# Minibinder variants against a cystatin domain-containing protein

The target is a cystatin domain-containing protein from Poeciliinae.

Target sequence: MYILLFFLFYYFFYLNGWTEKRPESKDVQKAAQYAVEMFNKKAKNKVFFKLISITSAKSKVTNRINFKIIAILRSTICPKMKTIDLRNCILGKEQLKCQFVVTLDPGNSKYYLKSKKCHKVAKKG

Starting binder: MTLVEQYKARMDALADEFPRRERRIEDTVESPKEQMRRINAARARTMARALALAEELMRELAAQ

The predicted pose of the binder on its target:
Amino acid sequence: MYILLFFLFYYFFYLNGWTEKRPESKDVQKAAQYAVEMFNKKAKNKVFFKLISITSAKSKVTNRINFKIIAILRSTICPKMKTIDLRNCILGKEQLKCQFVVTLDPGNSKYYLKSKKCHKVAKKG
Amino acid sequence: MTLVEQYKARMDALADEFPRRERRIEDTVESPKEQMRRINAARARTMARALALAEELMRELAAQ
Repeated sequence: MYILLFFLFYYFFYLNGWTEKRPESKDVQKAAQYAVEMFNKKAKNKVFFKLISITSAKSKVTNRINFKIIAILRSTICPKMKTIDLRNCILGKEQLKCQFVVTLDPGNSKYYLKSKKCHKVAKKG
Repeated sequence: MTLVEQYKARMDALADEFPRRERRIEDTVESPKEQMRRINAARARTMARALALAEELMRELAAQ
């Protein structure tokens, strides 16, 4: 009796859970770049931060496409007020490890940053 | 191998197929809307096949 319910419940949660994604995949990269763009729009940051690496990525497809991304960001010396080309910004000394949850609405292809949690981490080289 | 163990192995195989199918859809379909549609349909099909296996198991157990 309970064996059937256990199997159905177990496979339901397994198939509806978060799925591991390759950090280098196009959709993960787009979601991460959006998250960093939104991070940089915050008034508290005086300098731009750059995406250095993505340490893990997961996706969950429901009625929207959800990404959970763990990324390493690093400060630059470029002030947000005067910087027009982030590509040439010299890296600063502050490094953050961030968890972003990003949602893609497939109907209009718009991204939304649902949550951002960052903390300072030691530079590893 | 018990009957339950045999069916669990078949259900695990179905569940393992879905991530590969999801990745293929993500790699070959450009539209996020179409990706979502196909991934949700594939998940629903996998769930239906797993349910069918579970029902078959129950029939075989009842026949013992």

All structures, and all gains or losses in binding, are computed rather than measured.

## 1. Met36Phe/Arg43Lys

In binder helix 2, Met36 rests against target Val61, Asn63 and Pro106, while Arg43 hydrogen-bonds to the target backbone at Leu15 and Val61. The variant comes out far behind the starting design in the prediction. It has no reliable docked position; a bulky ring or lysine's more limited hydrogen bonding could be responsible.

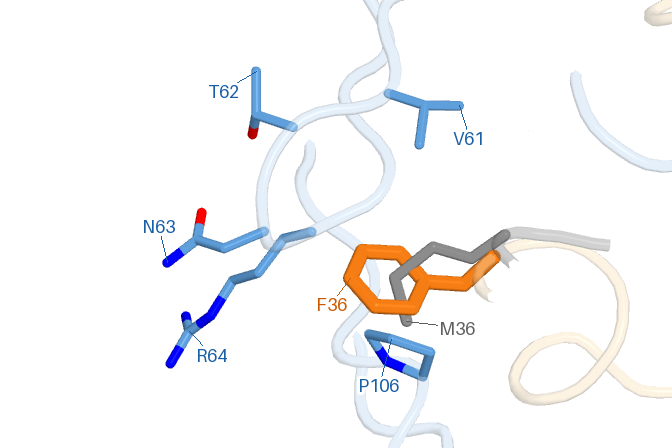
Met36Phe, with the old side chain gray, the new one orange, and target Val61, Asn63 and Pro106 blue. Here and below, any dashes link polar atoms that lie close in one sampled model; the description keeps to bonds found in a majority of the models.

## 2. Asn40Ser/Leu57Ala

Also in helix 2, Asn40 hydrogen-bonds to the backbone of target Thr62, and Leu57 grazes target Phe7. This is a much poorer predicted binder, so the starting design remains the current lead. The variant's placement is uncertain. Serine may be too short to reach the backbone, though its effect is not isolated.

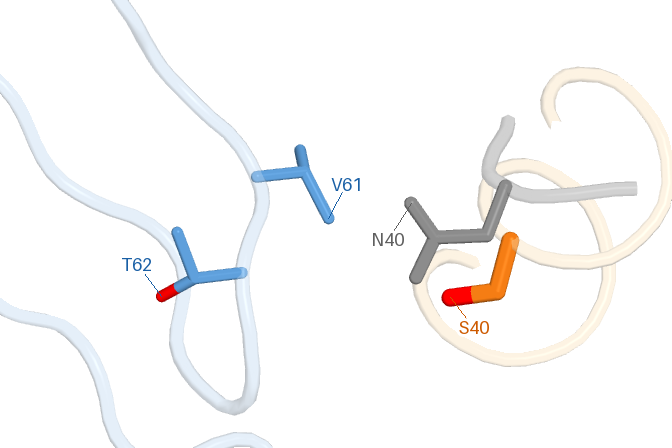
Asn40Ser beside target Val61 and Thr62.

## 3. Glu22Gln

Glu22, in binder helix 1, lies against target Thr19 and hydrogen-bonds to it. The mutation comes out ahead in the prediction and is carried forward. Gln22 touches Thr19 without that bond, and binder Asp16 gains a hydrogen bond to target Tyr14. Removing a charge while keeping the shape may make this position less costly to bury.

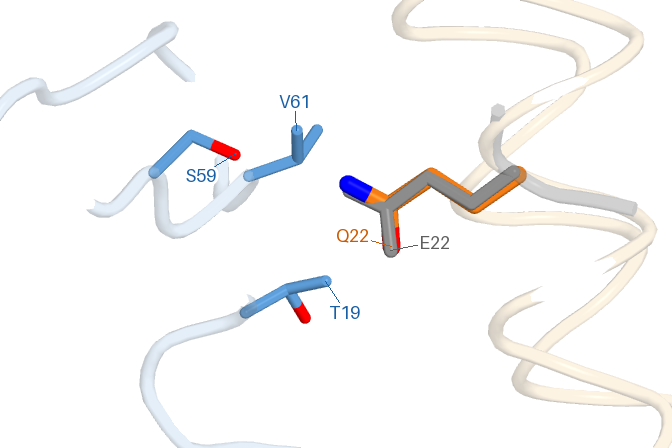
Glu22Gln with target Thr19, Ser59 and Val61.

## 4. Asp12Arg/Met58Gln

Asp12 in helix 1 hydrogen-bonds to target Tyr11, and Met58 in helix 2 meets target Leu4. The pair makes a poorer predicted binder than the current lead. Arg12 only brushes Tyr11, and Gln58 skims target Met1 and Leu4. Losing either a hydrogen-bond acceptor or a hydrophobic contact could explain the drop.

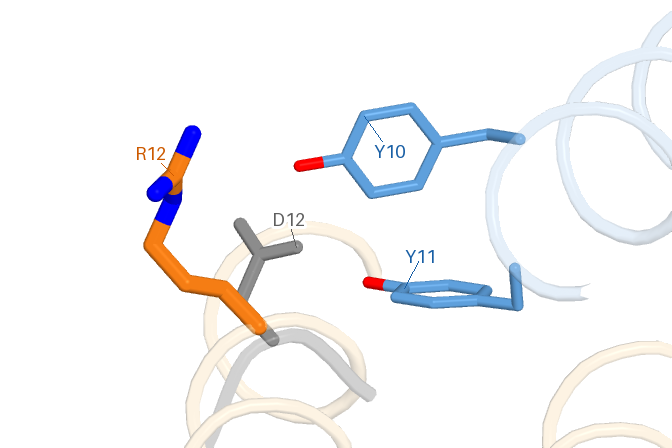
Asp12Arg near target Tyr10 and Tyr11.

## 5. Glu26Tyr

Glu26 in helix 1 lies along target Lys21 and forms a salt bridge with it. Tyrosine puts the design far behind in the prediction. No dependable complex emerges, plausibly because a large neutral ring cannot replace the carboxylate that pairs with lysine.

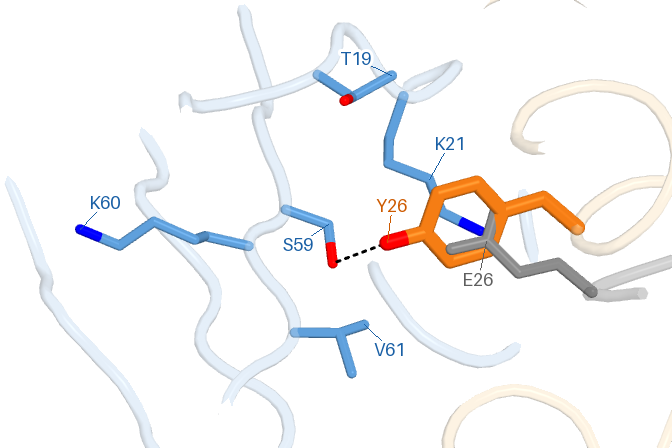
Glu26Tyr with target Thr19, Lys21 and Ser59.

## 6. Lys8Asn/Ala50Asp

Lys8 in helix 1 lightly touches target Tyr11, while Ala50 in helix 2 has no consistent partner. The result is a far poorer predicted binder, with no well-defined docking. Aspartate may bring charge too near the target's hydrophobic helix, but the loss of lysine's long side chain could also matter.

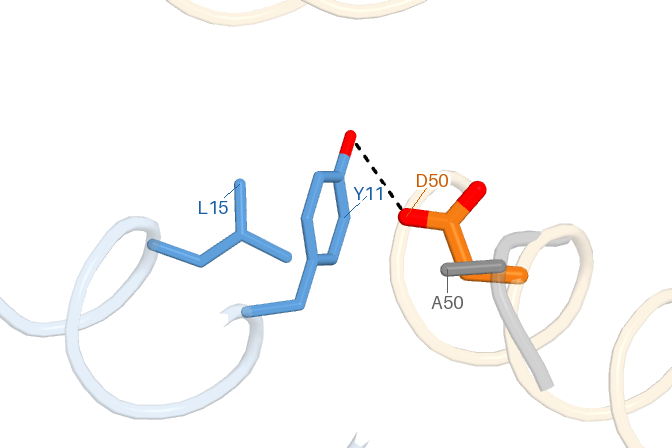
Ala50Asp near target Tyr11 and Leu15.

## 7. Ala15Tyr/Glu26Tyr

In helix 1, Ala15 nestles against target Tyr11 and Tyr14, and Glu26 pairs with target Lys21. The prediction places this variant far behind and leaves its position unresolved. Glu26Tyr does that alone, so little can be concluded about tyrosine at position 15.

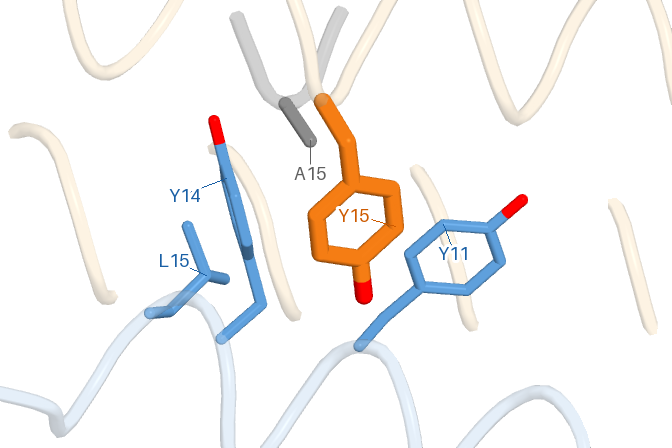
Ala15Tyr with target Tyr11, Tyr14 and Leu15.

## 8. Met11Ile/Phe18Ala

Binder Met11 covers target Phe7 and Tyr11, and Phe18, further along helix 1, contacts target Leu15. Mutating both gives a much poorer predicted binder that cannot be placed with confidence. Alanine removes hydrophobic surface, and branched isoleucine may fit less well than flexible methionine; either could be the cause.

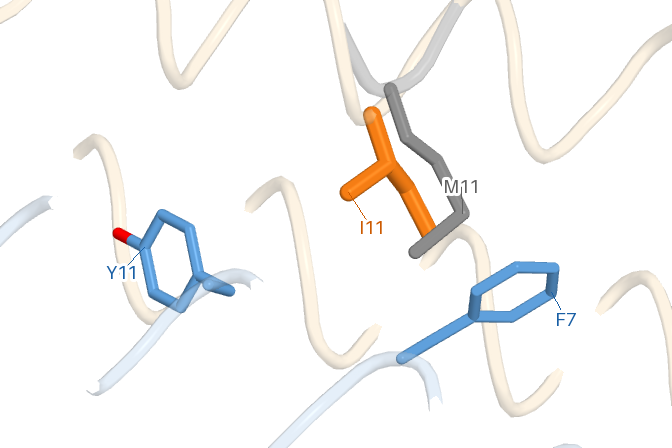
Met11Ile beside target Phe7 and Tyr11.

## 9. Pro32Trp

Pro32, early in helix 2, sits against target Leu104 and Pro106. With tryptophan, the design comes out far behind in the prediction. Its contacts are uncertain, but the large indole probably crowds a site suited to a compact ring, and proline may also help start the helix.

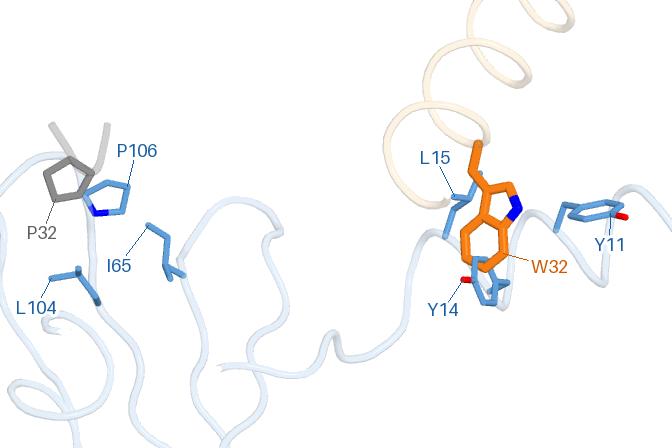
Pro32Trp overlaid on the earlier design's pose, with target Ile65, Leu104 and Pro106.

## 10. Asp12Tyr/Arg43Ile

Binder Asp12 hydrogen-bonds to target Tyr11, and Arg43 to the target backbone at Leu15 and Val61. This variant is a far poorer predicted binder and lacks a convincing bound arrangement. Isoleucine's side chain cannot hydrogen-bond, and tyrosine is much larger than aspartate, so both polar links may be disrupted.

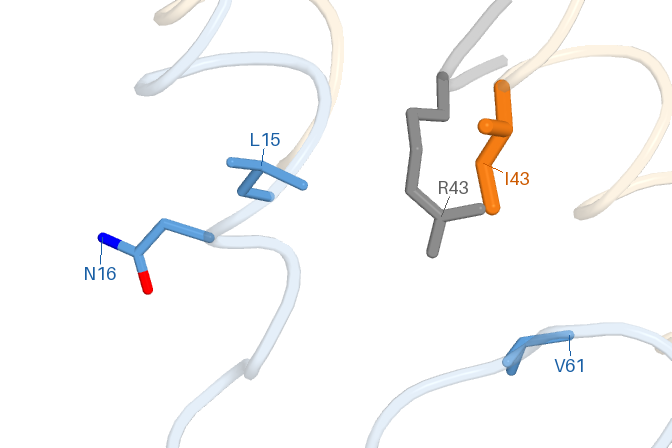
Arg43Ile with target Leu15, Asn16 and Val61.

## 11. Gln22His/Gln35Arg

Binder Gln22 contacts target Thr19, while Gln35 in helix 2 just reaches target Ile65. Together the mutations fall far behind in the prediction. Yet His22 hydrogen-bonds to Thr19, and Arg35 forms a salt bridge with target Asp27. Binder Lys33 loses its contact with target Pro106, but the contacts do not explain so large a drop.

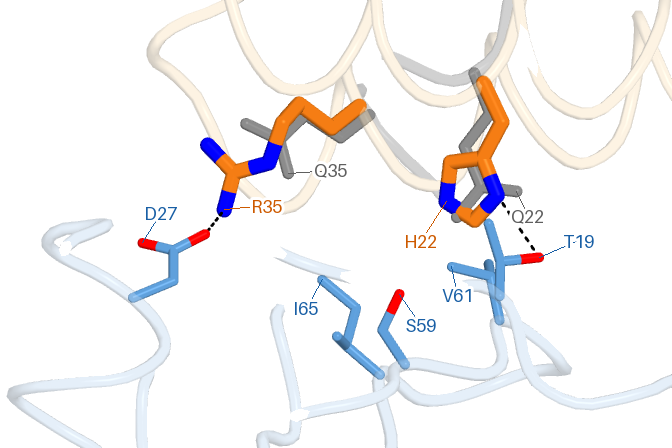
Gln22His/Gln35Arg with target Thr19, Asp27 and Ile65.

## 12. Gln35Tyr

Binder Gln35, with its glancing contact to target Ile65, now changes alone. Tyrosine makes a much poorer predicted binder. The ring settles against Ile65, while binder Asp16 loses its hydrogen bond to target Tyr14. Closer local packing may shift the binder at a cost elsewhere.

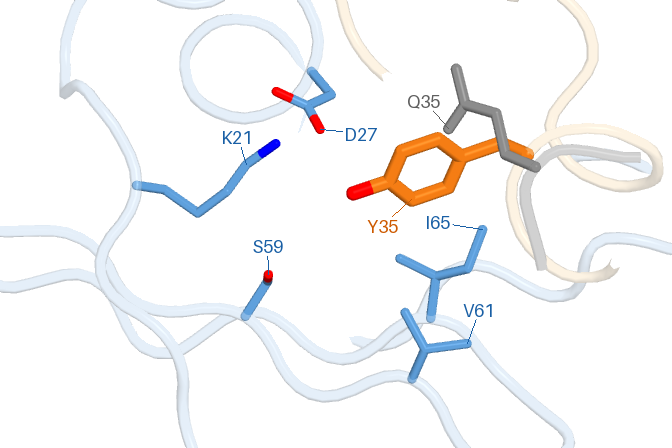
Gln35Tyr near target Asp27, Val61 and Ile65.

## 13. Met36Val/Leu51Ala

In helix 2, Met36 contacts target Val61, Asn63 and Pro106, and Leu51 contacts target Leu8. This variant comes out ahead in the prediction and becomes the current lead, retaining Gln22. Val36 keeps those partners and adds target Ile65. Ala51 only grazes the target, while binder Met47 shifts from target Phe12 to Leu8. Smaller side chains may let the helix seat better, though neither mutation can be credited alone.

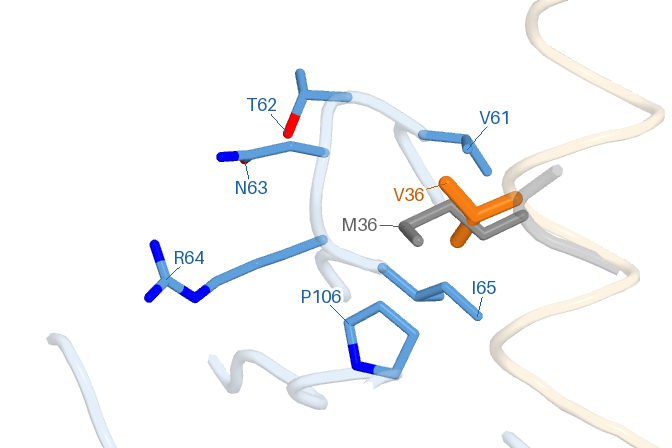
Met36Val among target Val61, Asn63, Ile65 and Pro106.

## 14. Glu26His/Arg43Asp

Binder Glu26 supplies the salt bridge to target Lys21, and Arg43 the bonds to the target backbone. Replacing both leaves the design far behind in the prediction, without a trustworthy complex. Mostly neutral histidine is probably a poor partner for lysine, and aspartate cannot donate hydrogen bonds as arginine does.

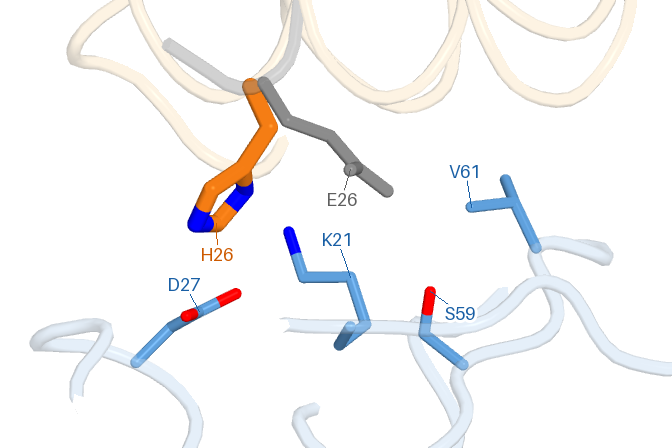
Glu26His with target Lys21, Asp27 and Ser59.

## 15. Met11Phe/Ala51Met

Binder Met11 lies on target Phe7 and Tyr11, and Ala51 skims target Leu4 and Leu8. The variant is a poorer predicted binder. Phe11 keeps both aromatic partners and Met51 hardly reaches Leu8, while binder Lys8 and Asp16 lose hydrogen bonds to target Tyr11 and Tyr14, respectively. Added bulk may alter how the helices meet.

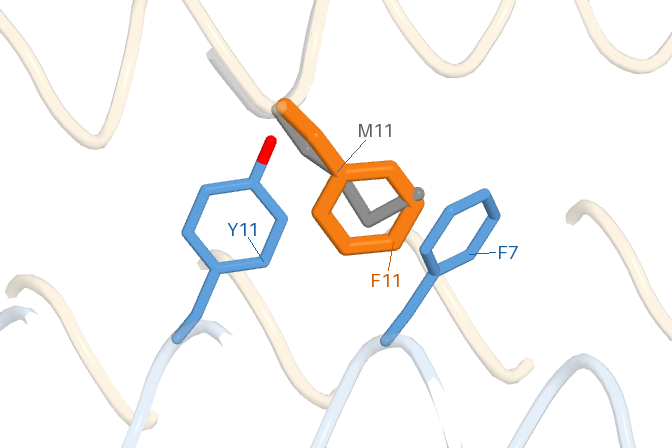
Met11Phe beside target Phe7 and Tyr11.

## 16. Arg43Leu/Leu57Phe

Binder Arg43 leans on target Leu15 as well as bonding to the backbone, and Leu57 now rests on target Phe7. The prediction puts this pair far behind. Leu43 still touches Leu15 but loses the hydrogen bonds, and Phe57 contacts target Ile3 and Phe7. Extra hydrophobic contact seemingly fails to offset the missing bonds.

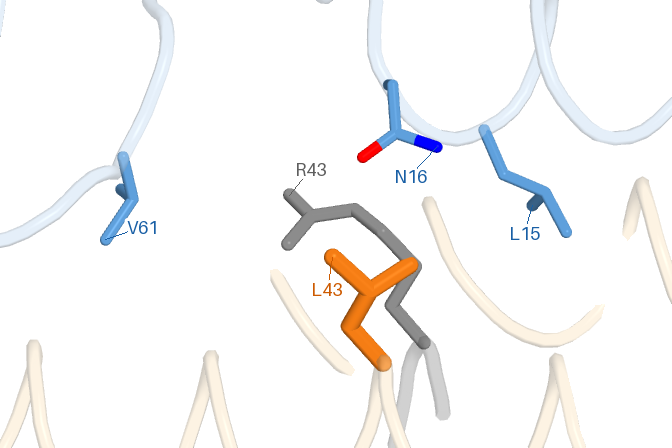
Arg43Leu with target Leu15, Asn16 and Val61.

## 17. Met11Phe/Ala51Glu

Again, binder Met11 starts against target Phe7 and Tyr11, with Ala51 near target Leu4 and Leu8. The variant comes out behind in the prediction. Phe11 keeps its partners, and Glu51 finds no lasting contact. The same hydrogen bonds disappear as in variant 15, which suggests, without proving, that the shared phenylalanine is responsible.

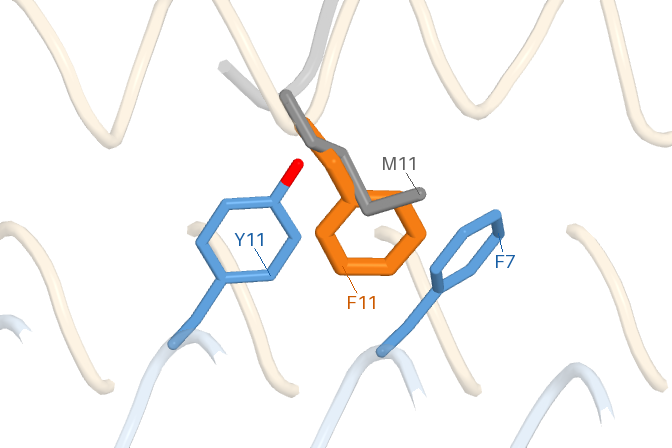
Met11Phe with target Phe7 and Tyr11.

## 18. Gln22Arg/Arg43Lys

Binder Gln22 touches target Thr19, and Arg43 bridges the backbone of target Leu15 and Val61. A poorer predicted binder results. The new arginine hydrogen-bonds to target Thr19 and the Ser59 backbone. Lys43 keeps the Val61 bond but trades the Leu15 bond for one to target Asn16. Lysine may be an incomplete substitute, although helix 1 also rearranges its contacts.

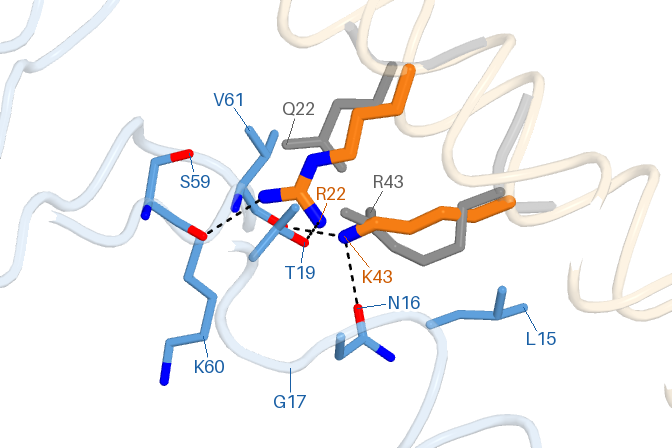
Gln22Arg/Arg43Lys with target Leu15, Asn16, Thr19, Ser59 and Val61.

## 19. Ala50Ile/Leu57Met

In helix 2, Ala50 has no regular target contact, and Leu57 lies against target Phe7. This is a better predicted binder, and both mutations are kept. Ile50 reaches target Tyr11, Met57 stays on Phe7, and binder Met47 regains target Phe12. Fuller coverage of the hydrophobic helix is a likely reason, though the mutations are not tested separately.

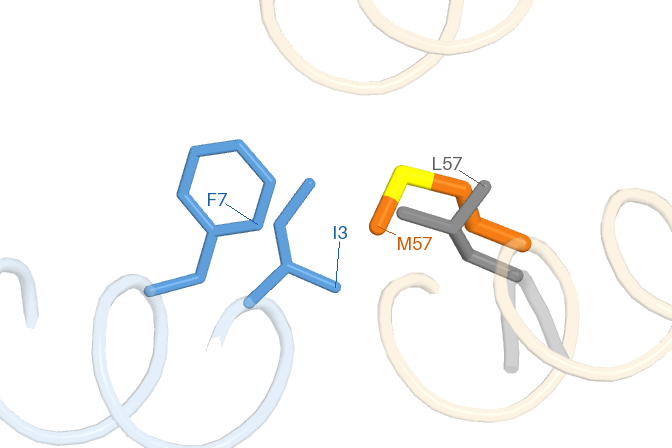
Leu57Met near target Ile3 and Phe7.

## What the predictions favor

The best design carries Glu22Gln/Met36Val/Ala50Ile/Leu51Ala/Leu57Met and is a far better predicted binder than the start.

Final binder: MTLVEQYKARMDALADEFPRRQRRIEDTVESPKEQVRRINAARARTMARIAALAEEMMRELAAQ

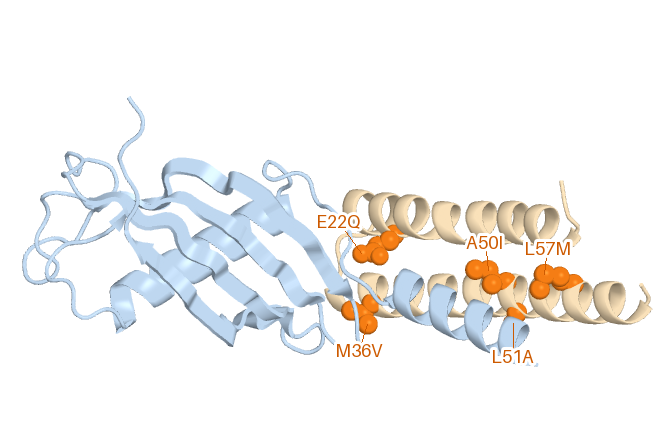
The final complex, with the target pale blue, the binder pale orange, and side chains that differ from the start as orange spheres.

The predictions favor hydrophobic coverage of the target's N-terminal helix, especially Phe7, Tyr11 and Leu15, by binder Met11, Ala15, Phe18, Met47, Ile50 and Met57. The target patch around Val61, Ile65 and Pro106 appears to suit compact side chains such as binder Pro32 and Val36.

They also favor specific polar groups on the binder: Arg43 and Asn40 to bond with the target backbone, Glu26 to pair with target Lys21, Asp12 and Asp16 to meet target Tyr11 and Tyr14, and neutral Gln22 beside target Thr19.

The clearest mutations to avoid are tyrosine at binder position 26 or 35 and tryptophan at 32, each strongly disfavored alone. Evidence from paired mutations also argues against replacing Arg43, putting phenylalanine at 11, or placing an acidic side chain at 50 or 51.